The starting design is an antibody Fv that lies across a set of strands and neighboring loops on its target, the Co2+/Mg2+ efflux protein ApaG from Candidatus Paracaedibacter symbiosus. Every structure and binding outcome here comes from prediction, and none has been measured.

Target: MTLDPIYTQTTNFVKVTVFPIYLENQSSPEENHYLWAYHVHIENLGTETIQLRSRHWTITDAYGRRQEIRGGGVVGEHPTIKPGAAFEYTSGTPLSTPSGIMMGQYEMEKTH

Starting design: VH: EVQLVESGGGLVKPGGSLRLSCAASGFTISDYDMHWVRQAPGKGLEWVSSIQGDGPVPYYADSVKGRFTISRDNSGNSLFLQMNSLRVEDTAVYYCARLSSSYYIGGDRSILNNWGQGTLVTVSS VL: QSVLTQTPSASGTPGQRVTISCSGSRSIFGNEYLYWFQQFPGAAPQLLIYRVSERASGVPARFSGSKSDTSASLAISGLRSEDEAHYYCAAFLISSMIYVFGGGTKVTVL

Modelled complex:
């Protein structure tokens, strides 16, 4: 399997890895519709159980136009991740240009 | 109790159109990934289309792209499949399904696996 | 279009172990998005195995899954008459966000 570059960041013992994938079969470049999937792996490297509360993604296209994705949870869930465990999901986003930048964050809450 | 009930199947001539419906109860349809899967008589399963929870991005099998449109109506808690330019090879039982696309690793949880009983679409002259 | 090839049939007597195979390209089997579905005549399919080897809720331990670089296997140990059904492997192709099913295997209990 060949993937595009992998992006990883660890904050407060929560490791988030994102695998962007261009969806050639689902895209229509002649209509300026470039569909990307992103596969996300969220690993709890800490000692306390955490719960994902919300997400916020900013997508900036090649002309600098921004769109935002905000929501409670991911893929209809608020995952609860025990120490040493992980949660993964895949989602998609369209762009109107061939390239762009996706940046964002997750809000996590410690649970007892 | 989770239930999925398909309707809208029937007999249609090639080139015609049908709209399938799937009424959901026991959960909010917009929160989950929803699928259409079909099965031609005496044949195997074929995935047709999906739409993600909270995201409006639909996905289609190559065999139906440009002809079929998946959608949902949150107020009626229903999933739809608009089928245009129907062909004889579209003849099948069409199932509506709620299937998980996310997973815990090193943890424990139930996986979602809910299906309707299907609605028959027959495309014939 | 199925890119997964299944053995078309398998059989055994009660108590035996039956193994069903599902083969395809390395790109399909390089990740963990592999599934098995069970379907009885006249009924909707039901998920049996996900993530290669994880049993869905309520699935007996006698069902097990595994994979190699180019194939997946479903094993039924201690075969019972109620296991007579069609079994479909499936994969999620993350590079195109589509699902594909194998052609199905009919398991017969003799």
């Amino acid at each position: 399997m060949t993937l595009d570059p992998i992006y990883t960041q660890t904050t407060n013992f929560v490791k988030v890895t994102v695998f962007p994938i261009y969806l050639e079969n689902q895209s229509s470049p002649e209509e300026n519709h470039y569909l990307w999937a992103y596969h996300v792996h969220i690993e709890n490297l800490g000692t306390e159980t955490i719960q994902l509360r919300s997400r916020h993604w900013t997508i900036t296209d090649a002309y600098g136009r921004r769109q935002e994705i905000r929501g409670g949870g991911v893929v209809g869930e608020h995952p609860t991740i025990k120490p040493g465990a992980a949660f993964e999901y895949t989602s998609g986003t369209p762009l109107s240009t061939p390239s762009g930048i996706m940046m964002g964050q997750y809000e996590m809450e410690k649970t007892h | 109790e989770v239930q999925l009930v398909e309707s809208g199947g029937g007999l249609v001539k090639p080139g015609g159109s049908l709209r399938l419906s799937c009424a959901a109860s026991g959960f909010t349809i917009s929160d989950y990934d929803m699928h259409w899967v079909r099965q031609a008589p005496g044949k195997g399963l074929e995935w047709v289309s999906s739409i993600q929870g909270d995201g409006p991005v639909p996905y289609y099998a190559d065999s139906v792209k440009g002809r079929f449109t998946i959608s949902r109506d949150n107020s009626g808690n229903s999933l739809f499949l608009q089928m245009n330019s129907l062909r004889v090879e579209d003849t099948a039982v069409y199932y509506c399904a709620r299937l998980s696309s996310s997973y815990y690793i090193g943890g424990d949880r139930s996986i979602l696996n809910n299906w309707g009983q299907g609605t028959l679409v027959t495309v014939s002259s | 279009q199925s890119v997964l090839t299944q053995t078309p049939s398998a059989s055994g007597t009660p108590g035996q172990r039956v193994t069903i195979s599902c083969s395809g390209s390395r790109s399909i089997f390089g990740n963990e998005y592999l599934y098995w579905f069970q379907q009885f005549p006249g009924a909707a399919p039901q998920l049996l195995i996900y993530r290669v080897s994880e049993r869905a809720s309520g699935v007996p331990a006698r069902f097990s899954g595994s994979k190699s670089d180019t194939s997946a296997s479903l094993a039924i140990s201690g075969l019972r008459s109620e296991d007579e059904a069609h079994y479909y492997c499936a994969a999620f192709l993350i590079s195109s966000m589509i699902y594909v099913f194998g052609g199905g295997t009919k398991v017969t209990v003799l």

Numbering is sequential along each chain. Binder residues are marked heavy or light, and all others belong to the target.

CDR-H3 runs alongside a target strand, with heavy Tyr103 and heavy Ile105 hydrogen bonding, backbone to backbone, with Glu88 and Ala86. Heavy Tyr104 rests against Pro79 and Phe87, while heavy Val57 and heavy Tyr59 cover Leu35. Light Tyr33 reaches His39 and Glu88, and light Met97 lies over Leu23, Ala37 and Thr90.

The first variant changes heavy Tyr103 to Gln and is predicted to bind more tightly than the start. The backbone pairing with Glu88 survives, and the flexible amide adds a hydrogen bond to that residue, a plausible source of the gain. Heavy Tyr104 also picks up a bond to Glu77, although the light chain gives up some contacts, including the salt bridge from light Arg51 to Glu88. This becomes the working design, the basis for further substitutions and comparisons.

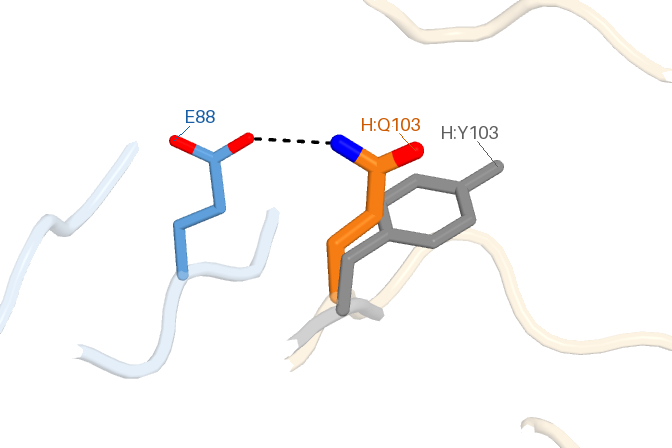
Heavy Tyr103 to Gln beside target Glu88, with the old side chain gray, the new one orange and the target blue. Throughout, dashed lines are the polar contacts of just the one model drawn; the text goes by what most predictions agree on, which may be fewer bonds.

Changing heavy Tyr32 to Lys and heavy Arg109 to Leu leaves predicted binding about the same. The tyrosine lies against Gly76 and bonds to its backbone, whereas the lysine only grazes it. Heavy position 109 is peripheral with either side chain. New packing by heavy Asp31 against Gly76 and light Ile94 against Thr90 may compensate. Neither substitution is kept.

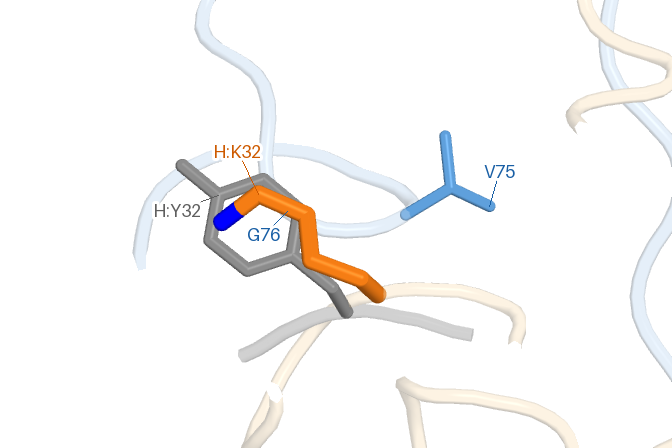
Heavy Tyr32 to Lys, with target Val75 and Gly76.

A variant combining heavy Ser101 to Thr, heavy Gly106 to Asn and heavy Gly107 to Gln makes no appreciable difference to predicted stability. The threonine and asparagine contribute little contact. The glutamine reaches much farther than glycine, bonding to the backbone of Thr80 and Lys82 and resting on Lys82 and Ala85, but heavy Ile105 loses its packing against Glu88. The working design stands.

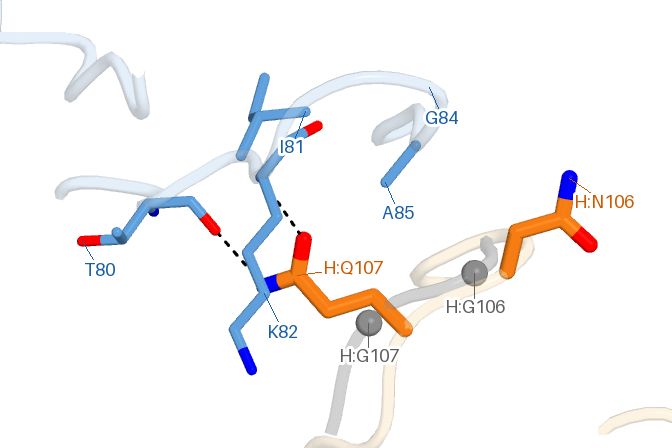
Heavy Gly107 to Gln and heavy Gly106 to Asn near target Thr80, Lys82, Gly84 and Ala85.

Heavy Ser100 to Leu, paired with light Phe29 to Trp, is predicted to destabilize the complex severely. In the working design the serine just brushes Glu77, and the phenylalanine has no consistent target contact. The variant cannot be placed reliably on the target. Extra bulk may disturb the binding loops, but neither substitution can be singled out, and both are dropped.

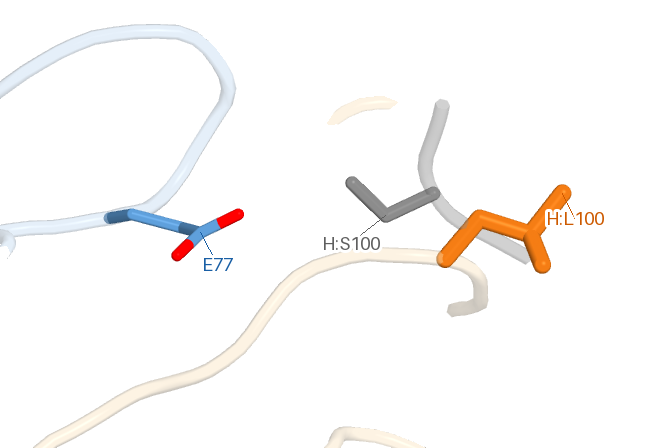
Heavy Ser100 to Leu, with target Glu77.

With heavy Ser101 to Thr alone, predicted binding is essentially unchanged. The serine has no lasting contact, and threonine, larger by a methyl group, only skims Glu88 and Thr90. The substitution appears tolerated but is not adopted.

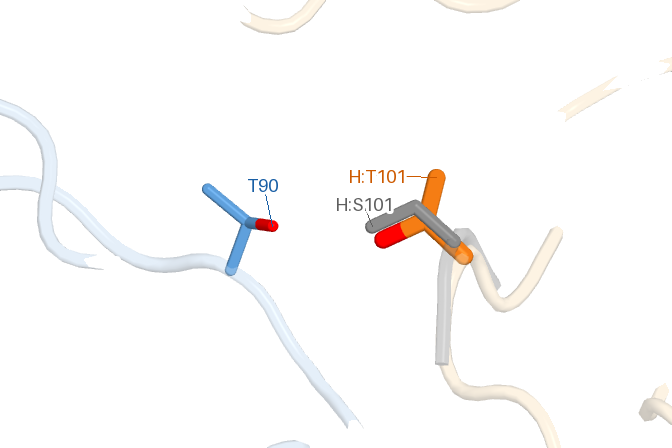
Heavy Ser101 to Thr beside target Thr90.

The variant carrying heavy Gln52 to Met and light Ile94 to Leu is predicted to bind far more weakly. Heavy Gln52 fits against Ser91 and Gly92, hydrogen bonding to both, and light Ile94 leans on Ile21. No dependable binding arrangement emerges after the change. Methionine cannot reproduce the amide's bonds, which may explain the decline, though leucine's different branching could also matter. The pair is discarded.

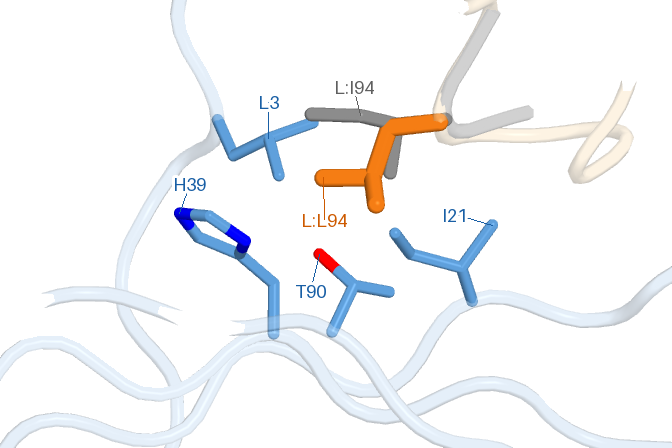
Light Ile94 to Leu, with the variant overlaid on the earlier design's pose, near target Leu3, Ile21, His39 and Thr90.

Changing heavy Asp54 to Gly is predicted to destabilize the complex. The aspartate sits against Arg55 and forms a salt bridge with it, while glycine hardly reaches it. A regained bond from light Tyr33 to His39 does not make up the difference. The cost may come from removing the side chain or loosening CDR-H2, and the aspartate stays.

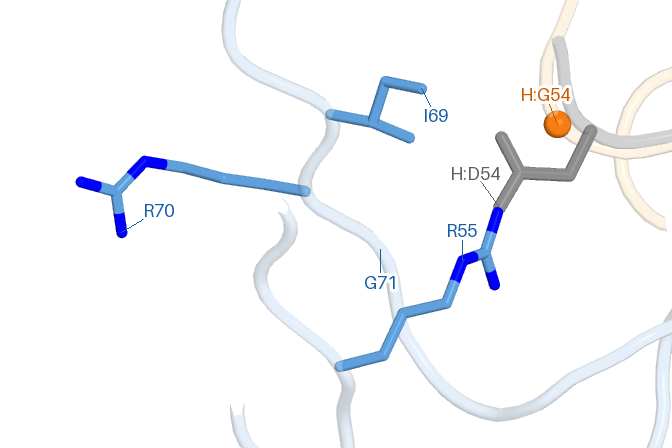
Heavy Asp54 to Gly, with target Arg55, Ile69, Arg70 and Gly71.

Together, heavy Gly107 to Gln, heavy Leu112 to Lys and light Met97 to Phe are predicted to stabilize the complex. The glutamine again bonds to the backbone of Thr80 and Lys82. The lysine brings a positive charge just within reach of Glu77, where leucine has no steady contact, though heavy Ser102 loses its bond to that glutamate.

Light Phe97 covers the same patch as methionine (Leu23, Ala37, Thr90 and Ser91), and a rigid ring may fill this partly hydrophobic surface better. Credit cannot be assigned, particularly as the glutamine also appears in an earlier neutral combination. All three substitutions enter the working design.

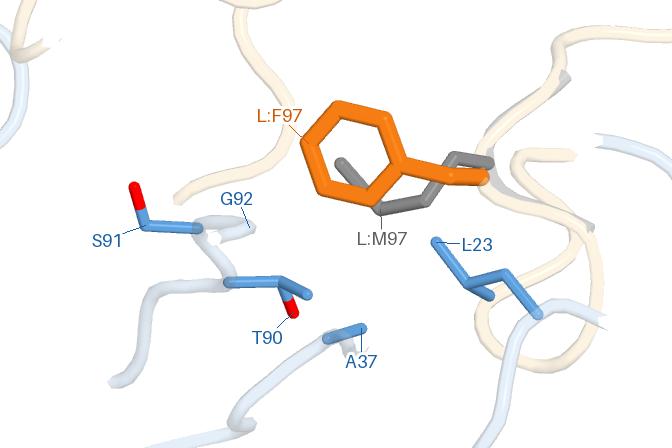
Light Met97 to Phe among target Leu23, Ala37, Thr90, Ser91 and Gly92.

Heavy Asp54 to Asn with heavy Arg109 to Lys is predicted to bind about as well as the working design. Asparagine gives up the salt bridge to Arg55 and a hydrogen bond to Ser91, and heavy position 109 loses only a marginal contact with Thr80. The salt bridge therefore looks dispensable in this setting, suggesting that the earlier glycine penalty involves more than charge. Neither substitution is retained.

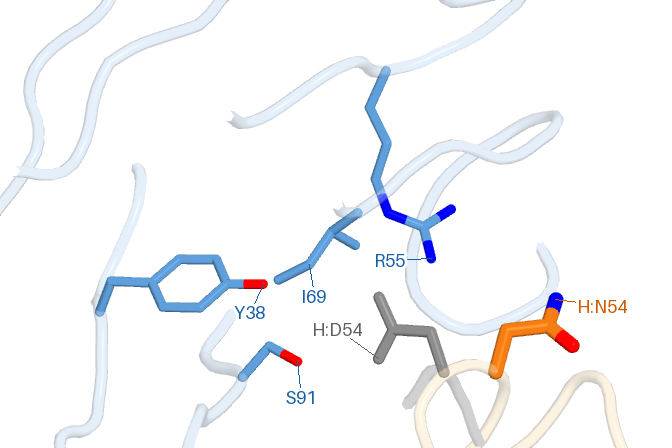
Heavy Asp54 to Asn near target Tyr38, Arg55, Ile69 and Ser91.

For light Tyr33 to Glu, light Ile94 to Thr and light Ser95 to Arg, the prediction is much weaker binding. The tyrosine lies against His39 and bonds to Glu88. Glutamate does neither, and Glu88 may repel it. Threonine loses the isoleucine's packing against Ile21 and His39, while arginine, like serine, makes only glancing contacts. The light chain's thinner footprint is a likely cause, and the variant is set aside.

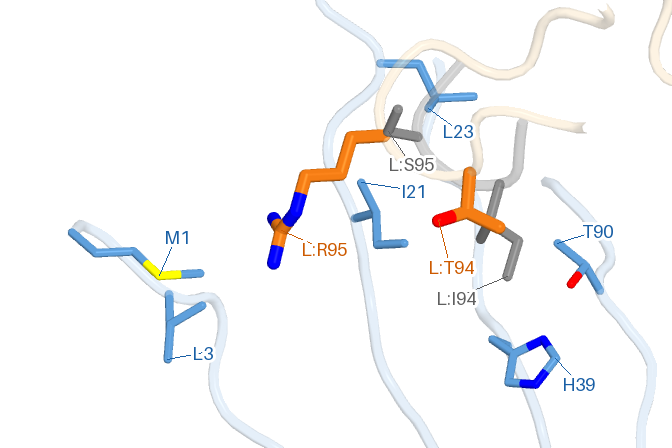
Light Ser95 to Arg and light Ile94 to Thr, with target Leu3, Ile21, Leu23 and His39.

Predicted stability holds level when heavy Tyr32 to Trp is combined with heavy Ile105 to Leu. Tryptophan trades the hydrogen bond to Gly76 for broader packing across Gly76 and Glu77. Leucine reproduces the isoleucine's contacts with Ala86 and Glu88, including the backbone pairing, as might be expected of a similar hydrophobic residue. The working design is unchanged.

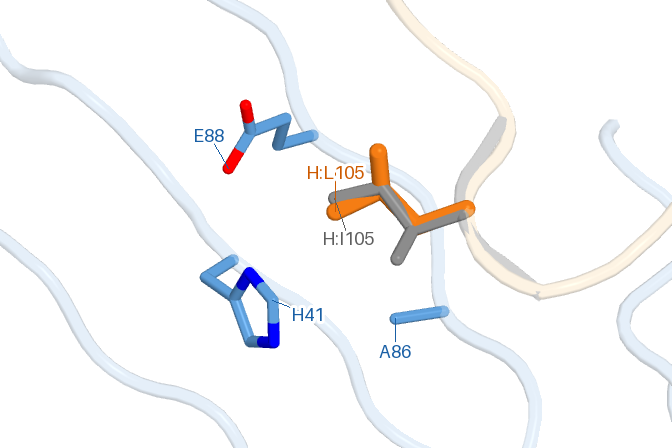
Heavy Ile105 to Leu beside target His41, Ala86 and Glu88.

Combining heavy Asp54 to Tyr, light Tyr33 to Phe and light Ile98 to Val is predicted to destabilize the complex greatly. The new tyrosine touches Arg55 but lacks the aspartate's salt bridge and its bond to Ser91. Phenylalanine rests against His39 and Glu88 with no hydroxyl to bond to the latter, and light position 98 remains marginal near Gln26. Since asparagine is tolerated at heavy position 54, bulk there or the missing hydroxyl seems a likelier cause than lost charge. None is kept.

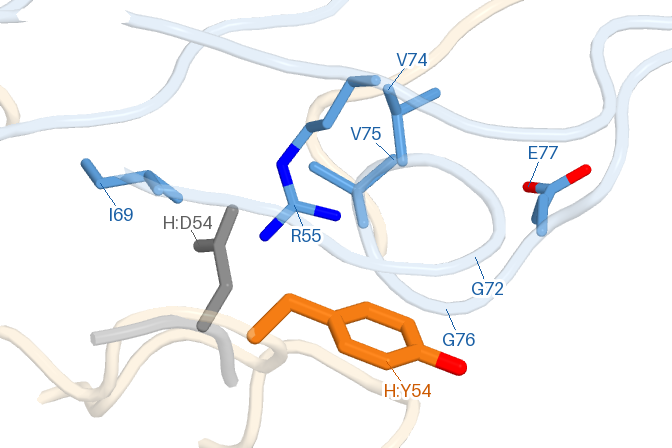
Heavy Asp54 to Tyr, with target Arg55, Ile69 and the stretch from Val74 through Glu77.

Heavy Val57 to Ile has little effect on predicted binding. The longer side chain keeps contact with Leu35 and extends to Pro94. This hydrophobic spot seems to accept the extra carbon without rewarding it, so valine remains.

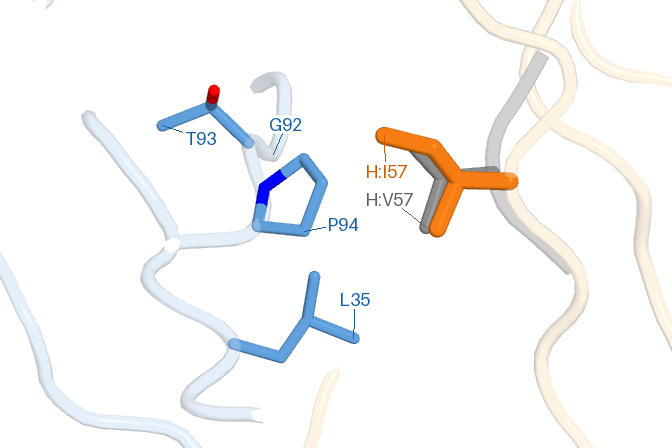
Heavy Val57 to Ile near target Leu35, Gly92, Thr93 and Pro94.

A variant with heavy Pro56 to Gly and heavy Asn113 to Ile is predicted to bind more tightly. Neither position holds a steady target contact before or after, so direct contacts do not explain the result. Elsewhere, heavy Asp62 and heavy Lys65 gain hydrogen bonds to Asn25, and light Ile94 loses its packing against Ile21. Altered loop shape may let the Fv settle differently. Both substitutions join the working design.

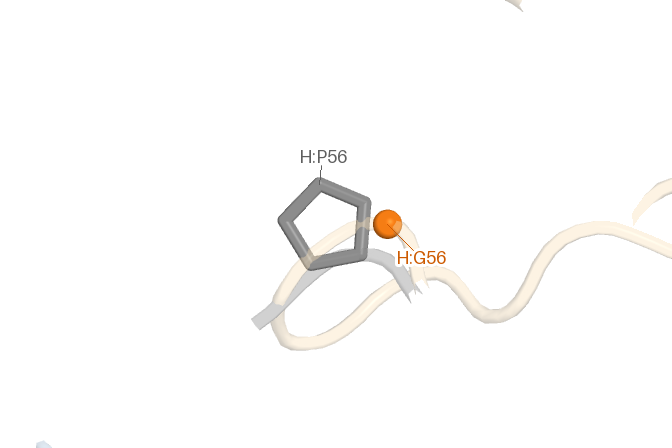
Heavy Pro56 to Gly, with no target residue near enough to be drawn.

Heavy Gly106 to Asn on its own is predicted to neither stabilize nor destabilize the complex appreciably. Glycine grazes Ala85, and asparagine grazes Gly84 as well without finding a hydrogen bond partner on the target. Heavy Lys65 also loses its packing against Asn25. The glycine is kept.

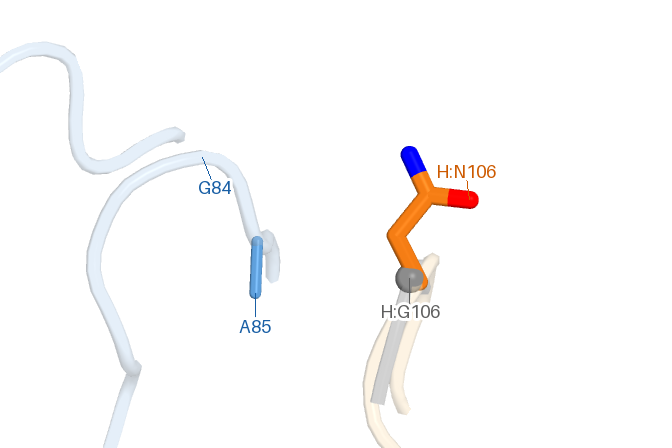
Heavy Gly106 to Asn beside target Gly84 and Ala85.

The best design overall carries heavy Pro56 to Gly, heavy Tyr103 to Gln, heavy Gly107 to Gln, heavy Leu112 to Lys, heavy Asn113 to Ile and light Met97 to Phe. It is predicted to bind far more tightly than the start, and its interface is modelled with confidence.

Final design: VH: EVQLVESGGGLVKPGGSLRLSCAASGFTISDYDMHWVRQAPGKGLEWVSSIQGDGGVPYYADSVKGRFTISRDNSGNSLFLQMNSLRVEDTAVYYCARLSSSQYIGQDRSIKINWGQGTLVTVSS VL: QSVLTQTPSASGTPGQRVTISCSGSRSIFGNEYLYWFQQFPGAAPQLLIYRVSERASGVPARFSGSKSDTSASLAISGLRSEDEAHYYCAAFLISSFIYVFGGGTKVTVL

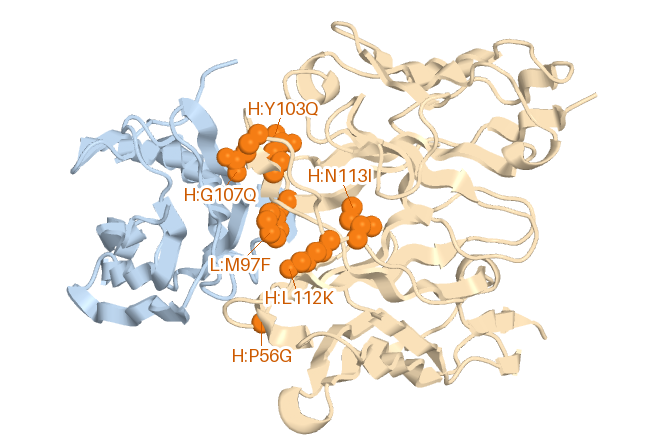
The whole final complex, with the target pale blue, the binder pale orange and side chains that differ from the start as orange spheres.

Against this target, the predictions favor a CDR-H3 whose backbone pairs with Thr90, Glu88 and Ala86 through heavy positions 101, 103 and 105. Glutamine at heavy 103, bonding to Glu88, is the only gain traced to a single substitution. The favored design flanks it with an aromatic at heavy 104 and a branched hydrophobic residue at heavy 105. Supported only in combination are glutamine at heavy 107 for the loop backbone, lysine at heavy 112 for its eventual salt bridge with Glu77, phenylalanine at light 97 over Leu23, and the noncontacting heavy Gly56 and heavy Ile113.

Around that core, the predictions favor keeping an amide at heavy 52 for Ser91 and Gly92, a short polar side chain at heavy 54 near Arg55, and valine or isoleucine at heavy 57 over Leu35. They also favor tyrosine at light 33 for His39 and Glu88, with isoleucine at light 94. They argue against glycine at heavy 54. With less certainty, because the substitutions come in groups, they also argue against added bulk at heavy 54, heavy 100 or light 29, and against removing the hydrogen bonds of heavy Gln52 or light Tyr33.